Changes to a minibinder against a PTS EIIA type-2 domain

Target, from a PTS EIIA type-2 domain-containing protein of candidate phyla bacteria: MIENYLKGRFKNHLRSREKRQAVKELFETTDQPPPVLQRIYAREREFPTGIGCGVAIPRYLGKEVKEATLSLGLSRGGIEFGTLDRKPVKIIWLLIFPEHERKKYTEILVRLIRLANTEEFRSQVLNVASVEELVELIKDLDR

Starting binder, 64 residues: MNEELVERLKRRLRRAARLEDRKEARREYRRIMEEAFRYQEGGDITEDQYFRVWSEGFKVFAGF

Predicted starting complex, target first:
């Protein structure tokens, strides 16, 4: 389900050390229209998604989006996102959906939060060596 | 287990998402999430309840 979106959109080792650059690095895994990146920055500034436990979910839902994408990036060293729990973010999802798929968009957001709340996912995802291992981990834990 | 506190926070999120003033909606959203964190930090709600508040926030603010 979630795993089907991640072909070619998994950054096992984010190079960026800063919030905006990490989001841009993930955005570059997509073919989304370039102005969407500024929308993502605006949304994150207005409604930050550093939910805690090392996870953030920057996102955008809009009419200019033609195709839904979900990207995942991992930073073992952590990136400062200004989270309430003051923990660096190591797991960053990027969710970009067309407006007409709002129902699916919210379903996926809820599933991503559920994975974030799963301690086994948070610890094991940082140890995957490949997209194949990531897919298996998500299949095991995304109920 | 303080389910009434969780439901109160969720109702506030729903009201904030309907505000016409986008800046006020943003301020109220941040205030609600700060309160949820402090409740969880203080033991008034569980970590699961805290994440449930985040889920509601993402759902009702999906168009922001």
């Amino acid at each position: 389900m979630i795993e089907n979106y991640l072909k070619g959109r998994f950054k096992n080792h984010l190079r960026s050390r800063e919030k905006r650059q990490a989001v841009k690095e993930l955005f570059e895994t997509t073919d989304q229209p370039p102005p969407v990146l500024q929308r993502i920055y605006a949304r994150e500034r207005e409604f930050p998604t550093g939910i805690g436990c090392g996870v953030a979910i920057p996102r955008y839902l809009g009419k200019e989006v033609k195709e839904a994408t979900l990207s995942l990036g991992l930073s073992r060293g952590g990136i400062e996102f200004g989270t309430l729990d003051r923990k660096p973010v190591k797991i960053i999802w990027l969710l970009i959906f067309p407006e007409h798929e709002r129902k699916k968009y919210t379903e996926i957001l809820v599933r991503l939060i559920r994975l974030a709340n799963t301690e086994e996912f948070r610890s094991q995802v940082l140890n995957v060596a490949s997209v194949e291992e990531l897919v298996e981990l998500i299949k095991d834990l995304d109920r | 287990m303080n389910e009434e506190l969780v439901e109160r926070l969720k109702r506030r999120l729903r009201r904030a998402a309907r505000l016409e003033d986008r800046k006020e909606a943003r301020r109220e959203y941040r205030r609600i999430m700060e309160e949820a964190f402090r409740y969880q930090e203080g033991g008034d709600i569980t970590e699961d309840q805290y994440f449930r508040v985040w889920s509601e926030g993402f759902k009702v603010f999906a168009g922001f």

The site combined a target loop carrying F47, P48, T49 and I51 with a helix carrying L109, I113 and N117. Target R43, R59 and R102 supplied positive charge. The binder faced the site with its second and third helices and its C-terminal tail. All structures and binding changes here were predicted by computation, and none was observed experimentally. Each mutant was made from, and compared with, the working design, the best up to that point.

Summary for R26D+Y29K+R30L: a large predicted setback. The original second-helix residues had rested against target E46, F47 and P48. The mutant could not be placed reliably, so its contacts were unknown. Losing the aromatic ring and putting an acid near target E46 may both have hurt.

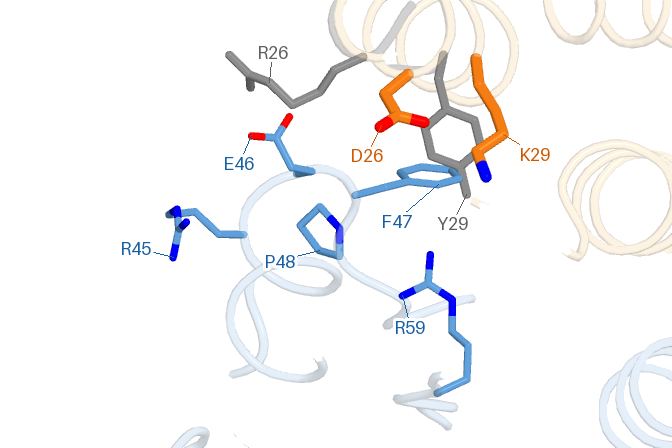
R26D and Y29K near target E46, F47 and P48, with old side chains gray, new ones orange and target residues blue. Only one of the repeated predictions is pictured each time, with dashes for its possible hydrogen bonds; the text follows the consensus of the predictions, so the two can differ.

The W54N+G63Q variant's predicted affinity decreased. Binder W54 had lain against target I51 and hydrogen-bonded to its backbone, while G63 only grazed target R102. The binding geometry was again uncertain, but losing the large indole ring seemed the likelier cause.

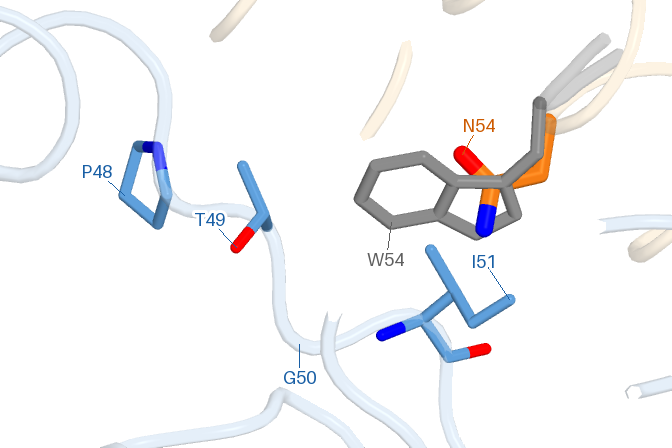
W54N beside target P48, T49, G50 and I51.

Expected effect on affinity, E47Q+K59I+G63N: strongly beneficial. Binder Q47 hydrogen-bonded to target N117, which the glutamate had only brushed. In the tail, N63 turned a glancing contact with target R102 into a hydrogen bond. I59 kept the lysine's contact with target V110, added T106 and bonded to R102 through its backbone. Removing a positive charge near that arginine may also have helped. This became the working design.

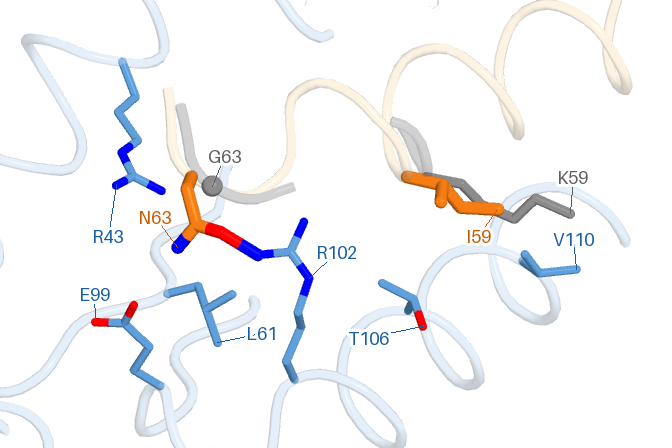
K59I and G63N with target R102, T106 and V110.

With R26L+F61L, the modelled association deteriorated sharply. Both leucines kept their predecessors' partners, target E46 and F47 at position 26 and F47 at 61, so the local contacts explained little. Elsewhere, binder N63 lost its bond to target R102, and F58 lost touch with target R59.

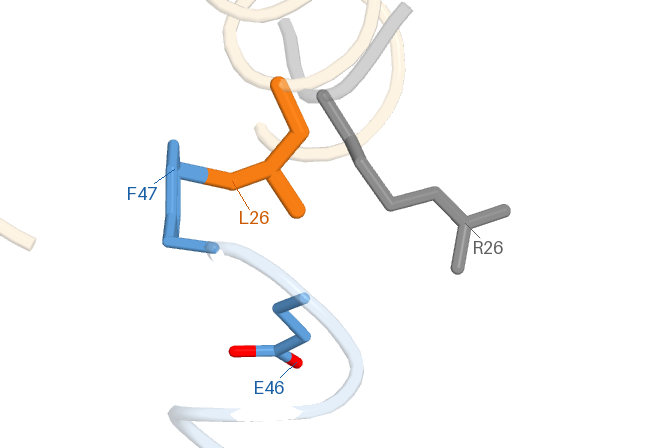
R26L beside target E46 and F47.

Summary for Y29R+G57A: a predicted improvement. Binder R29 still lay against target F47, as the tyrosine had, and added a hydrogen bond to the backbone of target E46. A57 lightly touched F47 where glycine had made no lasting contact, and alanine may also have steadied the third helix. Binder W54 gained contact with F47 as R26 and F64 lost it. Both changes entered the working design.

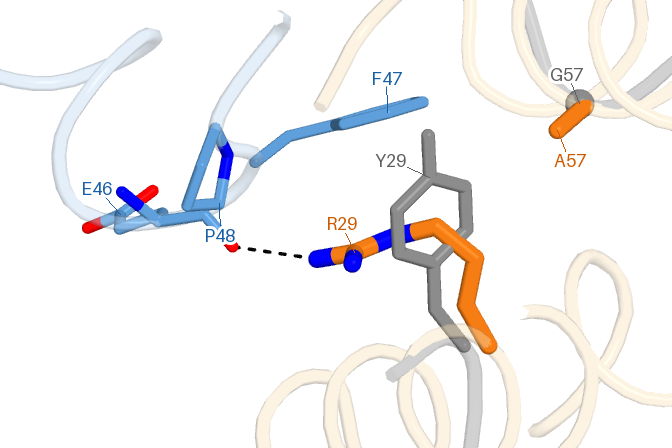
Y29R and G57A around target E46, F47 and P48.

The R26H+E34Y+F58E variant's computed affinity fell steeply. Binder F58 had nestled among target T49, I51, R59, L109 and I113. Glutamate kept I113 and formed a salt bridge with R59, probably a poor trade in so nonpolar a pocket. H26 swapped a salt bridge with target E46 for a bond to its backbone, Y34 only skimmed target L84, and the hydrogen bonds to target N117 disappeared.

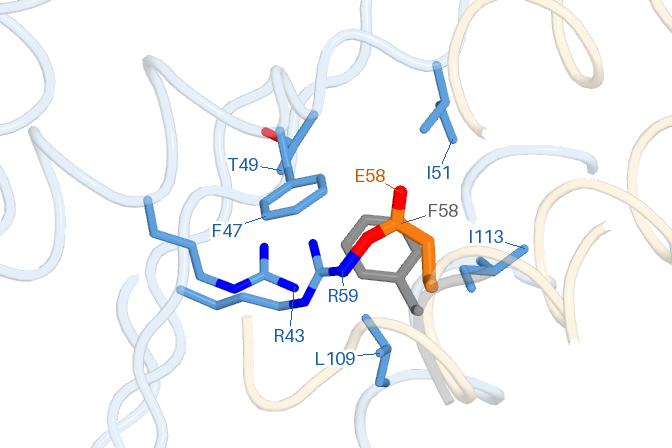
F58E among target T49, I51, R59, L109 and I113.

Expected effect on affinity, M1S+D48S+F61Y: beneficial. Binder S48 kept the hydrogen bond to target N117, Y61 stayed against target F47, and position 1 remained away from the interface. The new contacts came elsewhere: binder F58 reached target F47 and I57, and the backbone of F64 bonded to target R59. The binder seemed to sit more snugly, though no single change could be credited. This became the working design.

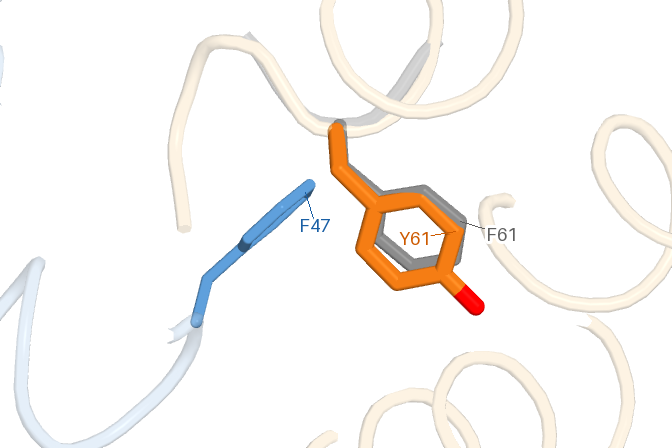
F61Y beside target F47.

With Y50Q+W54S+F64Y, predicted binding weakened greatly. Binder W54 had bridged target F47 and I51, Y50 had only lightly met target I51 and L84, and F64 had bonded to target R43 and R59 through its backbone. No trustworthy arrangement emerged for the mutant, as with the earlier small polar residue at 54.

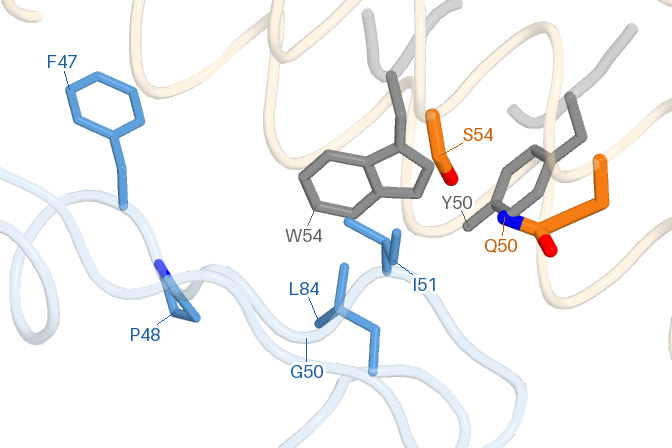
W54S and Y50Q near target F47, I51 and L84.

Summary for W54I+F58D: a major predicted setback. Binder I54 touched target I51 and I113 but lost F47 and, lacking the indole NH, the bond to the I51 backbone. D58 paired with target R59 and kept L109 and I113, while giving up F47, T49, I51 and I57. Again a salt bridge did not appear to replace a buried ring.

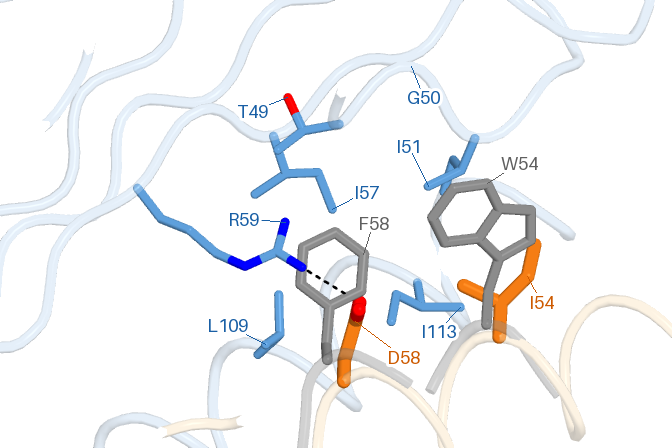
F58D and W54I with target I51, R59, L109 and I113.

The E34S+F37N+F58L variant's predicted affinity dropped substantially. Binder L58 was still hydrophobic but no longer reached target T49, I51 or I57, suggesting that the pocket needed size and shape too. On the second helix, S34 lost target L84, and N37 kept L84 but lost D85.

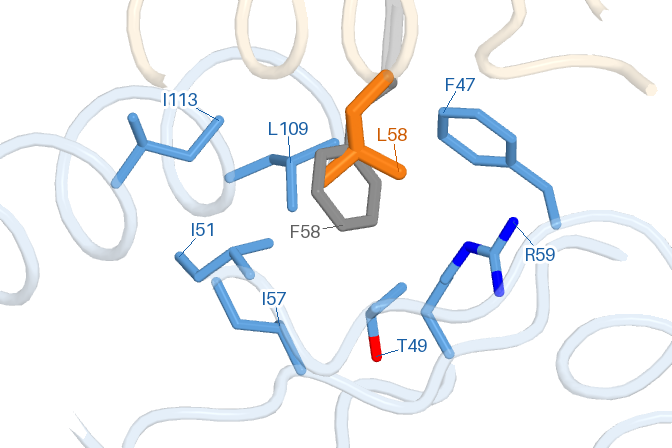
F58L among target F47, T49, I51, I57, L109 and I113.

Expected effect on affinity, R29L+F37W+F58A: strongly detrimental. Binder A58 retained only target L109, presumably leaving the pocket largely empty. W54 picked up target T49 and I113 but lost its bond to the I51 backbone. L29 let go of target E46 and F47, and the tail's F64 lost its hydrogen bonds. W37 kept the phenylalanine's partners.

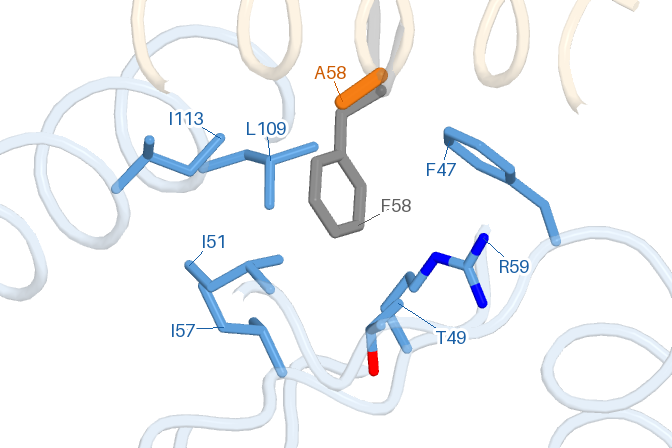
F58A with target F47, I51, L109 and I113.

With R26Q+Y50F+F51M, the modelled association deteriorated. Binder M51 kept target I51, I113 and N117 but lost C53, perhaps because a flexible chain covered that patch less well than a ring. Q26 stayed against target E46, and F50 remained peripheral. Binder F58 also slipped away from target I57.

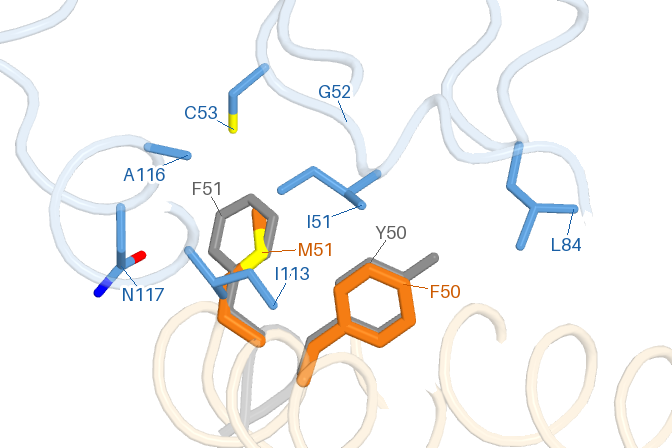
F51M and Y50F near target I51, C53, I113 and N117.

Summary for R29Q+F37Y+F58M: a large predicted setback. Binder M58 held target T49, R59, L109 and I113 but missed F47, I51 and I57, so a long nonpolar chain apparently could not stand in for the ring either. Q29 still touched target F47 but lost the bond to the E46 backbone. Y37 stayed on target L84 and D85.

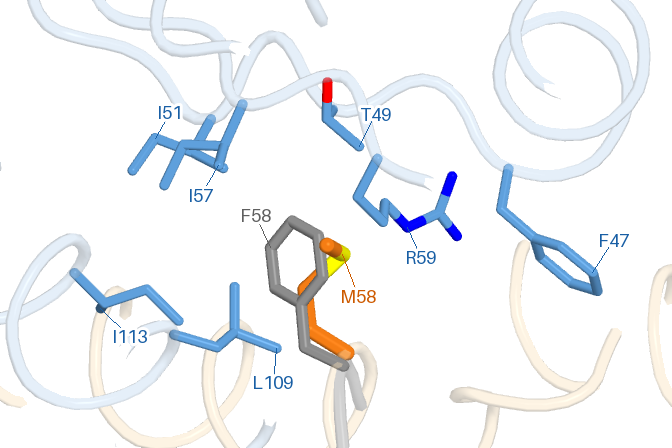
F58M among target F47, T49, I51, I57, L109 and I113.

The E34R+Y61S+N63D variant's computed affinity decreased. Binder S61 lost the tyrosine's contact with target F47, while R34 stayed against target L84. D63 lost the asparagine's bonds to target R43 and R102, although its charge might have suited arginines. The nearby target E99 may have disfavored an acid, or the tail may have shifted without Y61.

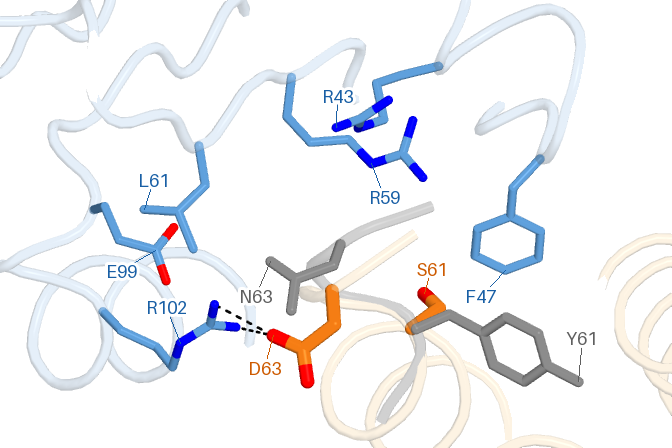
N63D and Y61S near target R43, F47, E99 and R102.

Expected effect on affinity, Q47S+W54V+F58Y: detrimental. Binder Y58 kept all the phenylalanine's partners and added hydrogen bonds to the backbone of target T49 and I57. S47 still bonded to target N117. V54 gained target I113 but lost F47 and the bond to I51, making it the likeliest culprit, though a cost of burying the tyrosine hydroxyl could not be excluded.

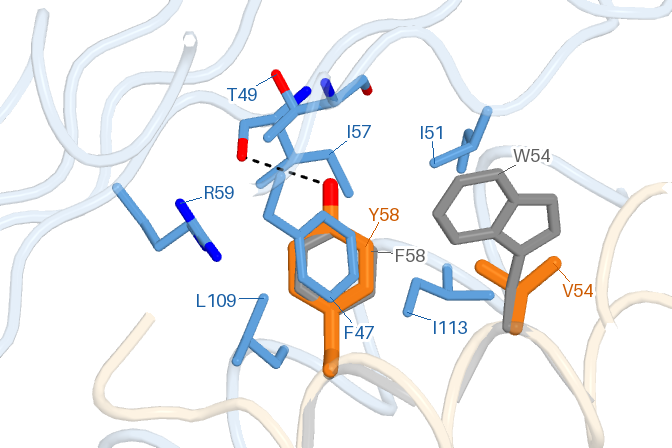
F58Y and W54V with target F47, T49, I51 and I57.

With R29L+F58T+A62V, predicted binding deteriorated severely. The small, polar binder T58 touched only target I113. L29 kept target F47 but lost the bond to E46, and W54 lost its bond to target I51. V62 sat more firmly against target Y105 than alanine had and bonded to R102 through its backbone, evidently too little to compensate.

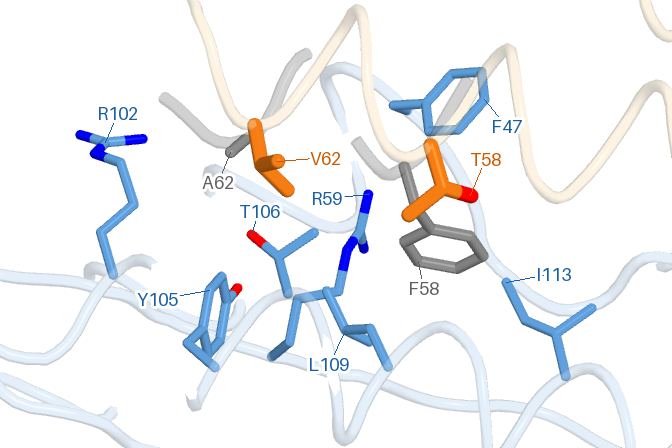
F58T and A62V near target R102, Y105, L109 and I113.

Summary for I59H+F64L: a large predicted setback. Binder H59 lay against target T106, as isoleucine had. L64 only grazed target R43 and R59, where F64 had made backbone hydrogen bonds. The phenyl ring may have held the terminus in place, though the histidine could also have contributed.

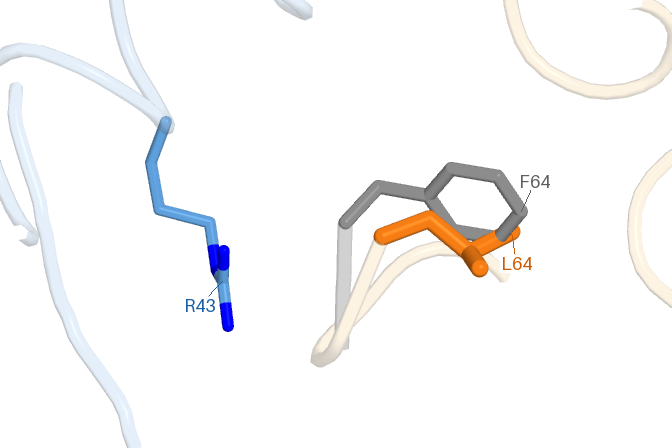
F64L beside target R43.

The best design overall carried E47Q+K59I+G63N, Y29R+G57A and M1S+D48S+F61Y. It was predicted to bind far better than the start, with a confidently modelled interface.

Final binder: SNEELVERLKRRLRRAARLEDRKEARRERRRIMEEAFRYQEGGDITQSQYFRVWSEAFIVYANF

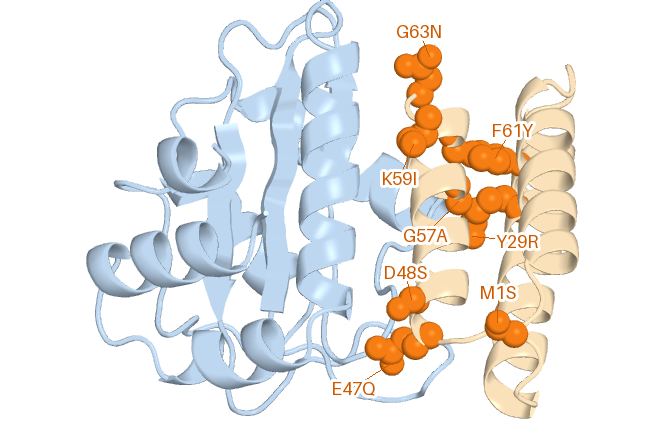
The final complex, with the target pale blue, the binder pale orange and side chains that differ from the start as orange spheres.

Because changes always came in groups, the preferences at individual positions remained inferences. Above all, the predictions favored aromatic residues on the binder's third helix: F58 in the pocket formed by target F47, T49, I51, I57, L109 and I113; W54 against target F47 and bonded to the I51 backbone; and F51 over target I51, C53 and I113. Binder Y61, A57 and R29 also surrounded target F47, with the arginine bonding to the E46 backbone.

At the edges, the predictions favored neutral hydrogen-bonding residues: binder Q47 and S48 at target N117, and N63 at target R102. The favored design also placed I59 against target T106, R26 against target E46, and E34 and F37 against target L84, and kept F64 with its backbone bonded to target R43 and R59.

The predictions argued against non-aromatic residues at binder 58, even acids able to pair with target R59, and against smaller residues at 54. Mutants that replaced R26 or F64, or lost the ring at 61, also fared worse. Tyrosine at 58 remained unresolved, since it preserved the pocket contacts but was tried only without W54.